# Antibody variants against a CopY family transcriptional regulator

The target was a CopY family transcriptional regulator: MGWMEAERRGRGDLKQQVLTLLLASDVPMTPAEVRDAIDADLAYTTVMTVLNRLSGQGLVARRRSGRAYAYTAVVDRAEVTARQMQRLLATGEDRVAVLRQFLGVLSDDDERALIELIGRIDEDDTR

The starting antibody Fv, with each chain numbered sequentially: VH: EVQLVQSGAEVKKPGSSVKVSCKASGYTFTDYEMHWVRQAPGQGLEWIGEIDTEYDFTNYNQKFKDRATLTVDKSTSTAYMELSSLRSEDTAVYYCARPTDGDDDSDAFLIWGQGTLVTVSS VL: DIQMTQSPSSVSASVGDRVTITCKASQGIYNYLAWYQQKPGKSPKLLIYAANKLASGVPSRFSDSGSGTDFTLTISSLQPEDFATYFCQQEFLLPFTFGGGTKVEIK

Modelled complex:
Amino acid sequence: MGWMEAERRGRGDLKQQVLTLLLASDVPMTPAEVRDAIDADLAYTTVMTVLNRLSGQGLVARRRSGRAYAYTAVVDRAEVTARQMQRLLATGEDRVAVLRQFLGVLSDDDERALIELIGRIDEDDTR
Amino acid sequence: EVQLVQSGAEVKKPGSSVKVSCKASGYTFTDYEMHWVRQAPGQGLEWIGEIDTEYDFTNYNQKFKDRATLTVDKSTSTAYMELSSLRSEDTAVYYCARPTDGDDDSDAFLIWGQGTLVTVSS
Amino acid sequence: DIQMTQSPSSVSASVGDRVTITCKASQGIYNYLAWYQQKPGKSPKLLIYAANKLASGVPSRFSDSGSGTDFTLTISSLQPEDFATYFCQQEFLLPFTFGGGTKVEIK
Repeated sequence: MGWMEAERRGRGDLKQQVLTLLLASDVPMTPAEVRDAIDADLAYTTVMTVLNRLSGQGLVARRRSGRAYAYTAVVDRAEVTARQMQRLLATGEDRVAVLRQFLGVLSDDDERALIELIGRIDEDDTR
Repeated sequence: EVQLVQSGAEVKKPGSSVKVSCKASGYTFTDYEMHWVRQAPGQGLEWIGEIDTEYDFTNYNQKFKDRATLTVDKSTSTAYMELSSLRSEDTAVYYCARPTDGDDDSDAFLIWGQGTLVTVSS
Repeated sequence: DIQMTQSPSSVSASVGDRVTITCKASQGIYNYLAWYQQKPGKSPKLLIYAANKLASGVPSRFSDSGSGTDFTLTISSLQPEDFATYFCQQEFLLPFTFGGGTKVEIK
């Protein structure tokens, strides 16, 4: 099984695993608890590096728990996806053209949902 | 007595760097992260960043990410904030600050240094 | 970044007055809010943290109410030593951010 070691988790892969774990958790988790839930053989400092990065990106909140922090996910998976979509849009030079193409690839169900959501936003603004 | 004592005021030219020190006493230095906050004259407070004093992990306000460097010296219980490529708008009082004691459900800044005035003028 | 909008920017008041200061976050921050007092030439001093806990040694005339996005600091009977500038701060997400301040002045 040598190829399994070659598929060893990259730093971006661990970041997603930690965020997914925190999204599924009902309670805040310490770095030790996160490590033990993902892979007890991970170095504590590796888990802390990932949690620190997630905190700096605003994706997790932390609270002091003794000498360590306990972490909770701030956003659900839909919010994480939406932030990624916004970053892709923000890097483009012609944002209107990108939005036009995006609307063109929506499924009928997604198009209907989007129209409803925009309608609710307009109703709130008229108050 | 828990104290944070900062280095003295500095006058700097645009384009230079400043390094402010913050010496902690009265508590175990590695038990708390150190934060840095600045205040321009007559203005509000602005968070620069933080450093984990045990493991040296840092987080920076994006505004300062390319210019601020936070470090610690555990042997002297001293934190440092260096700000490079100084501009006139960096004229401010710079504070180090330590969070509340560990059981309070809060990261609010309980202990503050006395502040270090950094003046950037040509 | 979470914006903290503080109002009013200043208030003139007399000793004994009730003073209220409001702080609004641009998104929900639960109870992760602190209040600081700052006198001229001095460092900020923590008054209230976690939206309702008084820091040690802070008089009971200081209180906070609110959660989520809207918070109010109240000084129930203003004393001479309370003339200062007050700041709110969210402690929910990095970067930590502060309100613009409210200067409480002698009338």

Every structure and every effect on binding described here was predicted by computer, and none was measured.

Variant 1. VH F57I was predicted to bind worse than the starting design. In CDR-H2, the phenylalanine had rested against M48 and T49 on a target helix. Isoleucine is also hydrophobic, but it branches right next to the backbone, a shape that may have suited this surface poorly. The variant could not be placed reliably on the target, so its own contacts were unknown. The starting design remained the running best.

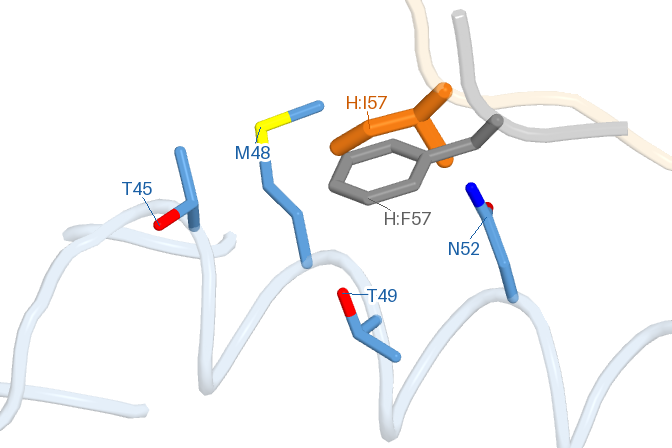
VH F57I near target T45, M48, T49 and N52, with the old side chain in gray, the new one in orange and target residues in blue. Only one of the repeated predictions is pictured each time, with dashes for its possible hydrogen bonds; the text counts only contacts that most of the models share.

Variant 2. VL L93H came out far behind in the prediction. This CDR-L3 leucine had nestled against target G58, A61 and V74, a patch with no polar side chains. No dependable model of the new complex emerged, but a polar histidine ring would plausibly find little there to repay the loss of its surrounding water.

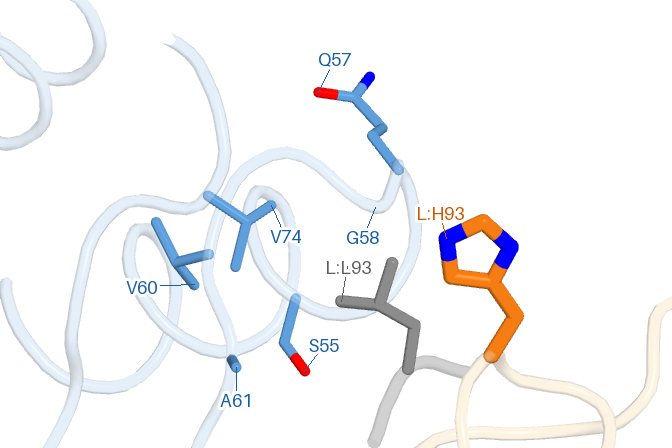
VL L93H with target S55, Q57, G58, V60, A61 and V74.

Variant 3. VH E54D underperformed in silico. The mutation kept the negative charge at this CDR-H2 position and shortened the side chain by one carbon. The glutamate had made no consistent contact with the target, and the variant's placement was uncertain, so the contacts did not explain the loss.

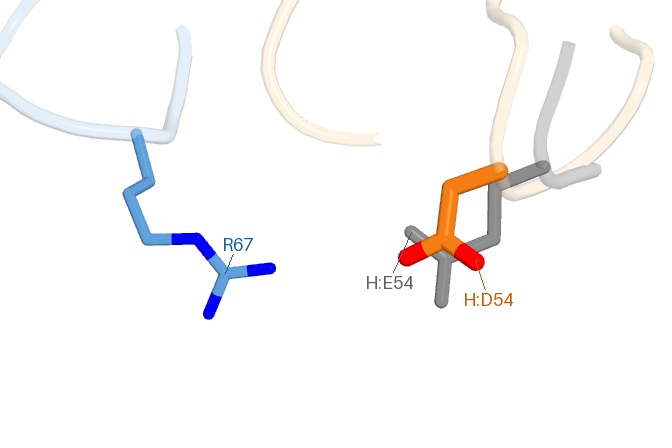
VH E54D with target R67.

Variant 4. With VH D31E, predicted binding was essentially unchanged. The CDR-H1 aspartate had both leaned on target R67 and formed a salt bridge with it, whereas glutamate kept only the salt bridge. This suggested that pairing with the arginine's charge mattered more than the exact length of the acid. The mutation was not carried forward.

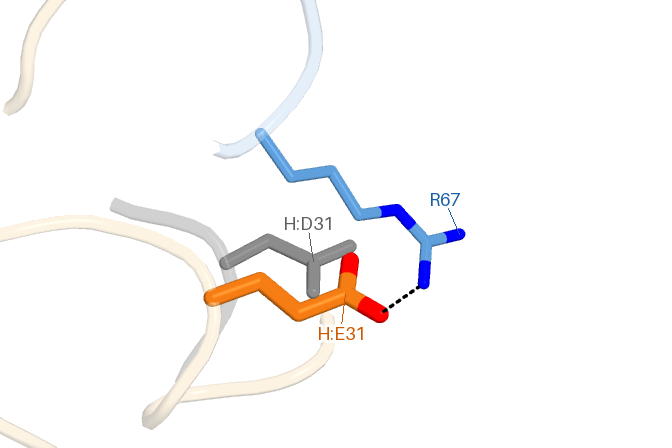
VH D31E beside target R67.

Variant 5. VL F92I was predicted to bind far worse. In CDR-L3, the phenylalanine had covered target A61 and V74, sharing that nonpolar patch with VL L93. The modelling gave no trustworthy arrangement for the isoleucine variant. Hydrophobic character alone seemed insufficient here, and the reach or flat face of the ring may have been needed.

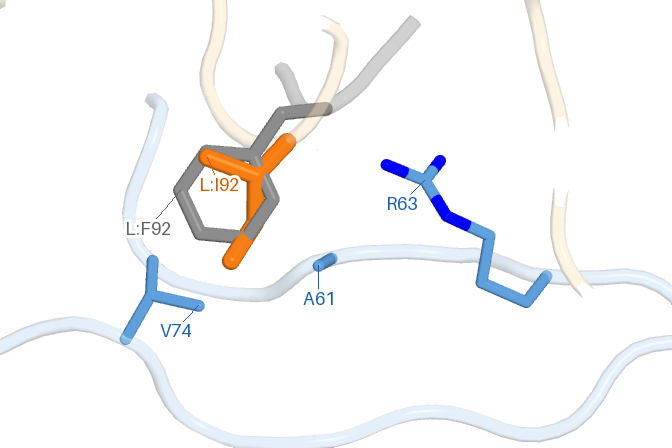
VL F92I with target A61, R63 and V74.

Variant 6. VL L93D underperformed by a wide margin in silico. It put a short, charged side chain where leucine had met target G58, A61 and V74, and its new contacts could not be established. Burying a carboxylate without a partner is costly. Together with the histidine result, this pointed to a need for a nonpolar residue at this position.

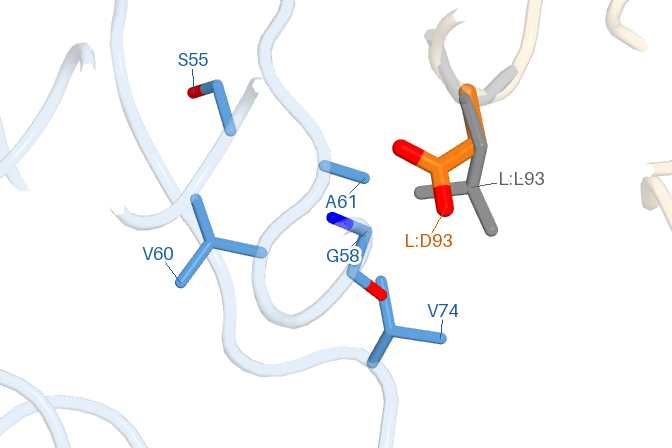
VL L93D, laid onto the earlier design's pose, with target S55, G58, V60, A61 and V74.

Variant 7. The prediction put VH S106F behind the running best, which was still the starting design. The CDR-H3 serine had only grazed target R63 and R64. A bulky ring might have crowded the interface or reshaped the loop, although without a reliable structure for the variant this remained a guess.

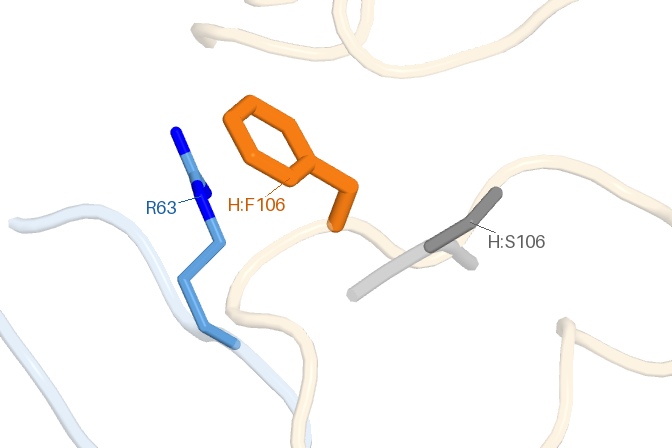
VH S106F near target R63.

Variant 8. VH E33Y was predicted to bind better and became the running best. The CDR-H1 glutamate had formed salt bridges with target R62 and R64, and had both touched and hydrogen-bonded to target Y69. Tyrosine gave up those polar links and lay against R62 and Y69, while the backbone of VH T100 gained a hydrogen bond to target R64. An aromatic ring can sit well against both another ring and the flat end of an arginine. The lost charge may have been affordable because VH E50 and D107 already paired with target R62.

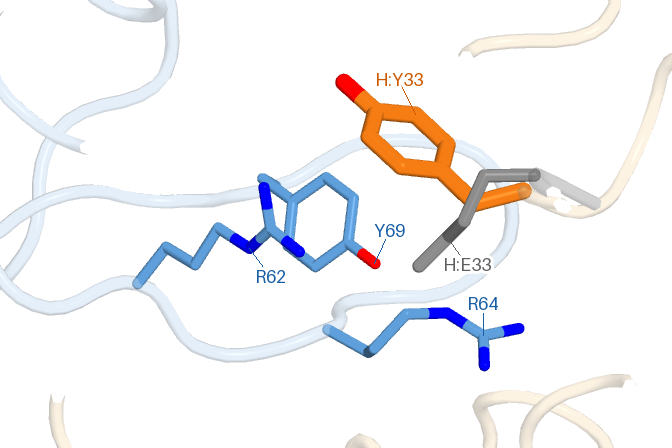
VH E33Y with target R62, R64 and Y69.

Variant 9. VH G102Y, added to the design carrying VH E33Y, came out about level in the prediction. The CDR-H3 glycine had made a backbone-to-backbone hydrogen bond with G66 in a target loop, and tyrosine rested against that same residue instead. One interaction apparently offset the other, and the running best kept its glycine.

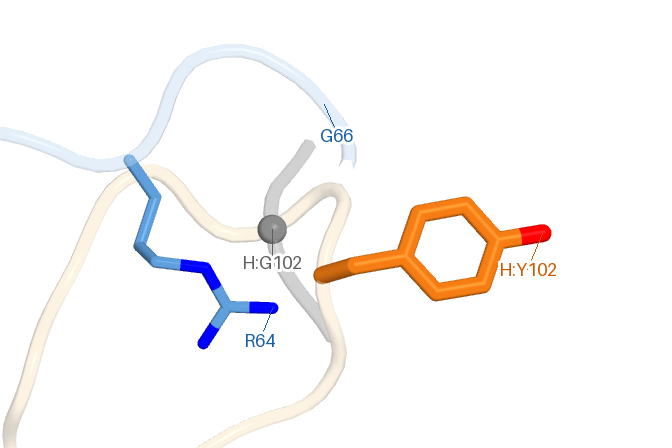
VH G102Y with target R64 and G66.

Variant 10. VH S106D was predicted to bind worse. Like the serine before it, aspartate only brushed target R64, but elsewhere in CDR-H3 the backbone hydrogen bond between VH G102 and target G66 disappeared. Placing an acid near an arginine thus did not guarantee a salt bridge. Since phenylalanine had also fared poorly here, the small, neutral serine may have helped the loop hold its shape.

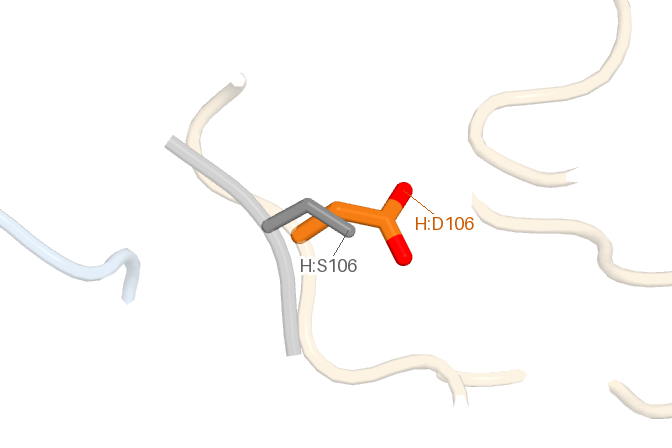
VH S106D, with no target residue close enough to be drawn.

Variant 11. In silico, VH F57T underperformed the running best. Phenylalanine's packing against target M48 and T49 gave way to glancing contacts with T49 and N52. VH N59 gained a hydrogen bond to the backbone of target N52, but VH Y33 lost its contact with target R62. Threonine shares isoleucine's branch at the beta carbon, and both may have lacked the shape to lie well along the helix.

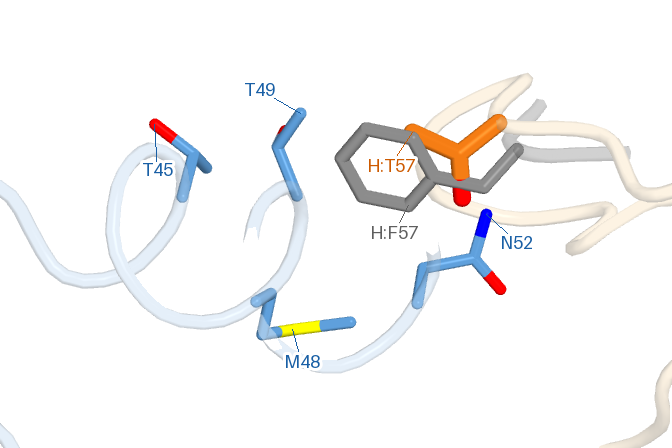
VH F57T with target T45, M48, T49 and N52.

Variant 12. VH T58A came out behind in the prediction. The CDR-H2 threonine had hydrogen-bonded to target N52 through its backbone, whereas alanine made no lasting contact. VH Y55 also came away from target T45 and M48, and VH Y33 from target R62. New contacts appeared, with VH N59 against target N52 and hydrogen bonds from VH D105 and S106 to target R64, but they evidently did not compensate. Because alanine has the same backbone atoms, the threonine side chain probably served to position the loop.

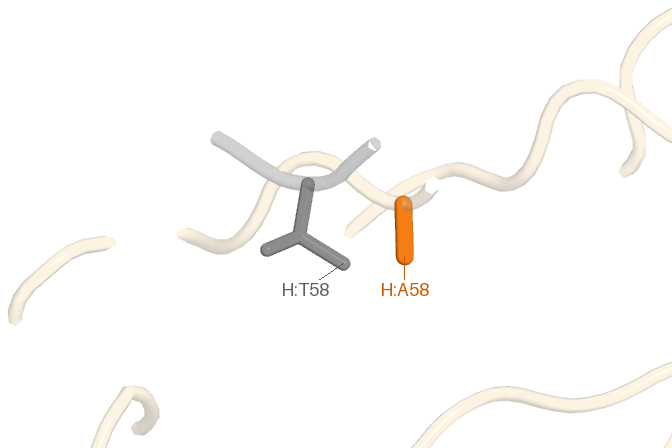
VH T58A, with no target residue near enough to appear.

Variant 13. VH G102L outperformed the running best in silico and was carried forward with VH E33Y. Glycine's backbone hydrogen bond to target G66 was replaced by leucine packing against target R67. Three CDR-H3 residues also gained hydrogen bonds to target R64: VH T100 and, through their backbones, VH D101 and S106. Leucine may have suited the nonpolar stretch of the arginine side chain while settling the loop against R64. Added bulk alone was an unlikely explanation, since tyrosine had contacted G66 and brought no gain.

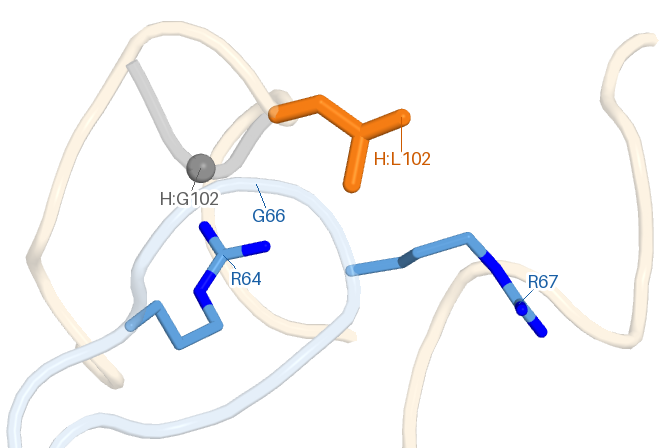
VH G102L with target R64, G66 and R67.

Variant 14. VH F57L came out ahead in the prediction and was kept. Where phenylalanine had lain against target M48 and T49, leucine met M48 and N52. VH N59 gained a hydrogen bond to the backbone of target N52, while VH Y55 lost contact with target Y44. The same hydrogen bond had appeared with threonine, so it was unlikely to account for the gain alone. Leucine branches one carbon farther out than isoleucine or threonine, which may have let it fit the helix more closely, although the three were tried in different backgrounds.

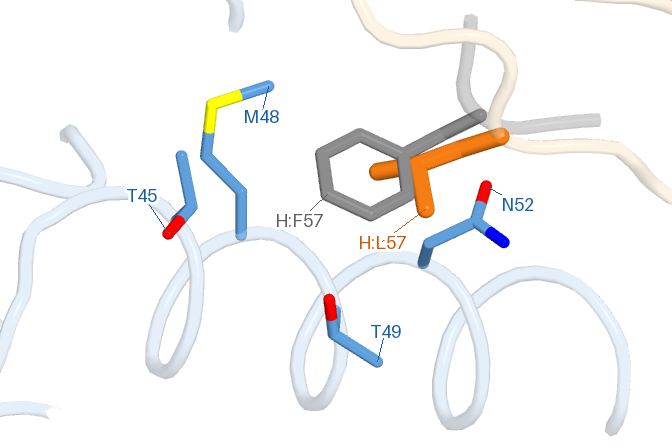
VH F57L with target T45, M48, T49 and N52.

The best design overall carried VH E33Y+F57L+G102L with an unchanged VL. It was predicted to bind far better than the start, and its interface was modelled with moderate confidence.

Its sequence: VH: EVQLVQSGAEVKKPGSSVKVSCKASGYTFTDYYMHWVRQAPGQGLEWIGEIDTEYDLTNYNQKFKDRATLTVDKSTSTAYMELSSLRSEDTAVYYCARPTDLDDDSDAFLIWGQGTLVTVSS VL: DIQMTQSPSSVSASVGDRVTITCKASQGIYNYLAWYQQKPGKSPKLLIYAANKLASGVPSRFSDSGSGTDFTLTISSLQPEDFATYFCQQEFLLPFTFGGGTKVEIK

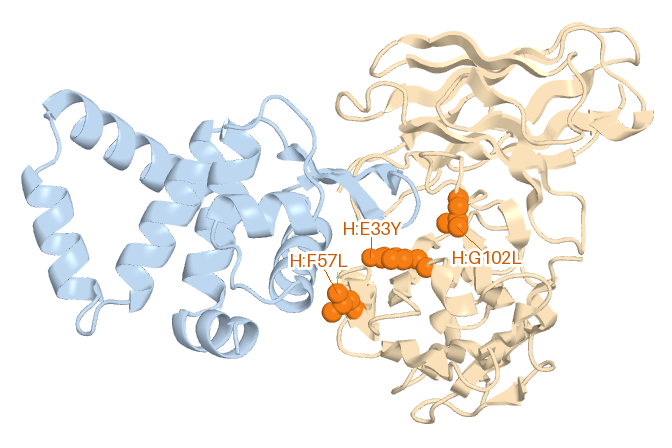
The whole final complex, with the target in pale blue, the binder in pale orange and the side chains of VH E33Y+F57L+G102L as orange spheres.

Taken together, the predictions favored a binder that covered the nonpolar patch of target G58, A61 and V74 with an aromatic ring at VL 92 and leucine at VL 93. Along the target helix, they favored leucine at VH 57 against M48 and N52. It was accompanied by VH Y55 on target T45 and M48, and by hydrogen bonds from VH T58 and N59 to target N52.

On the target's arginine-rich strands and loop, the predictions favored a mixture of charge and packing. Either acid served at VH 31 opposite target R67, while VH E50 and D107, which were never varied, paired with target R62. Tyrosine was preferred at VH 33 against target R62 and Y69, and leucine at VH 102 against target R67, with the CDR-H3 backbone hydrogen-bonding to target R63 and R64.

The changes most strongly disfavored were polar or charged residues at VL 93 and isoleucine in place of the ring at VL 92. The predictions also argued against beta-branched residues at VH 57, bulk or negative charge at VH 106, and shortening VH E54 or T58, even though those last two side chains had no evident hold on the target.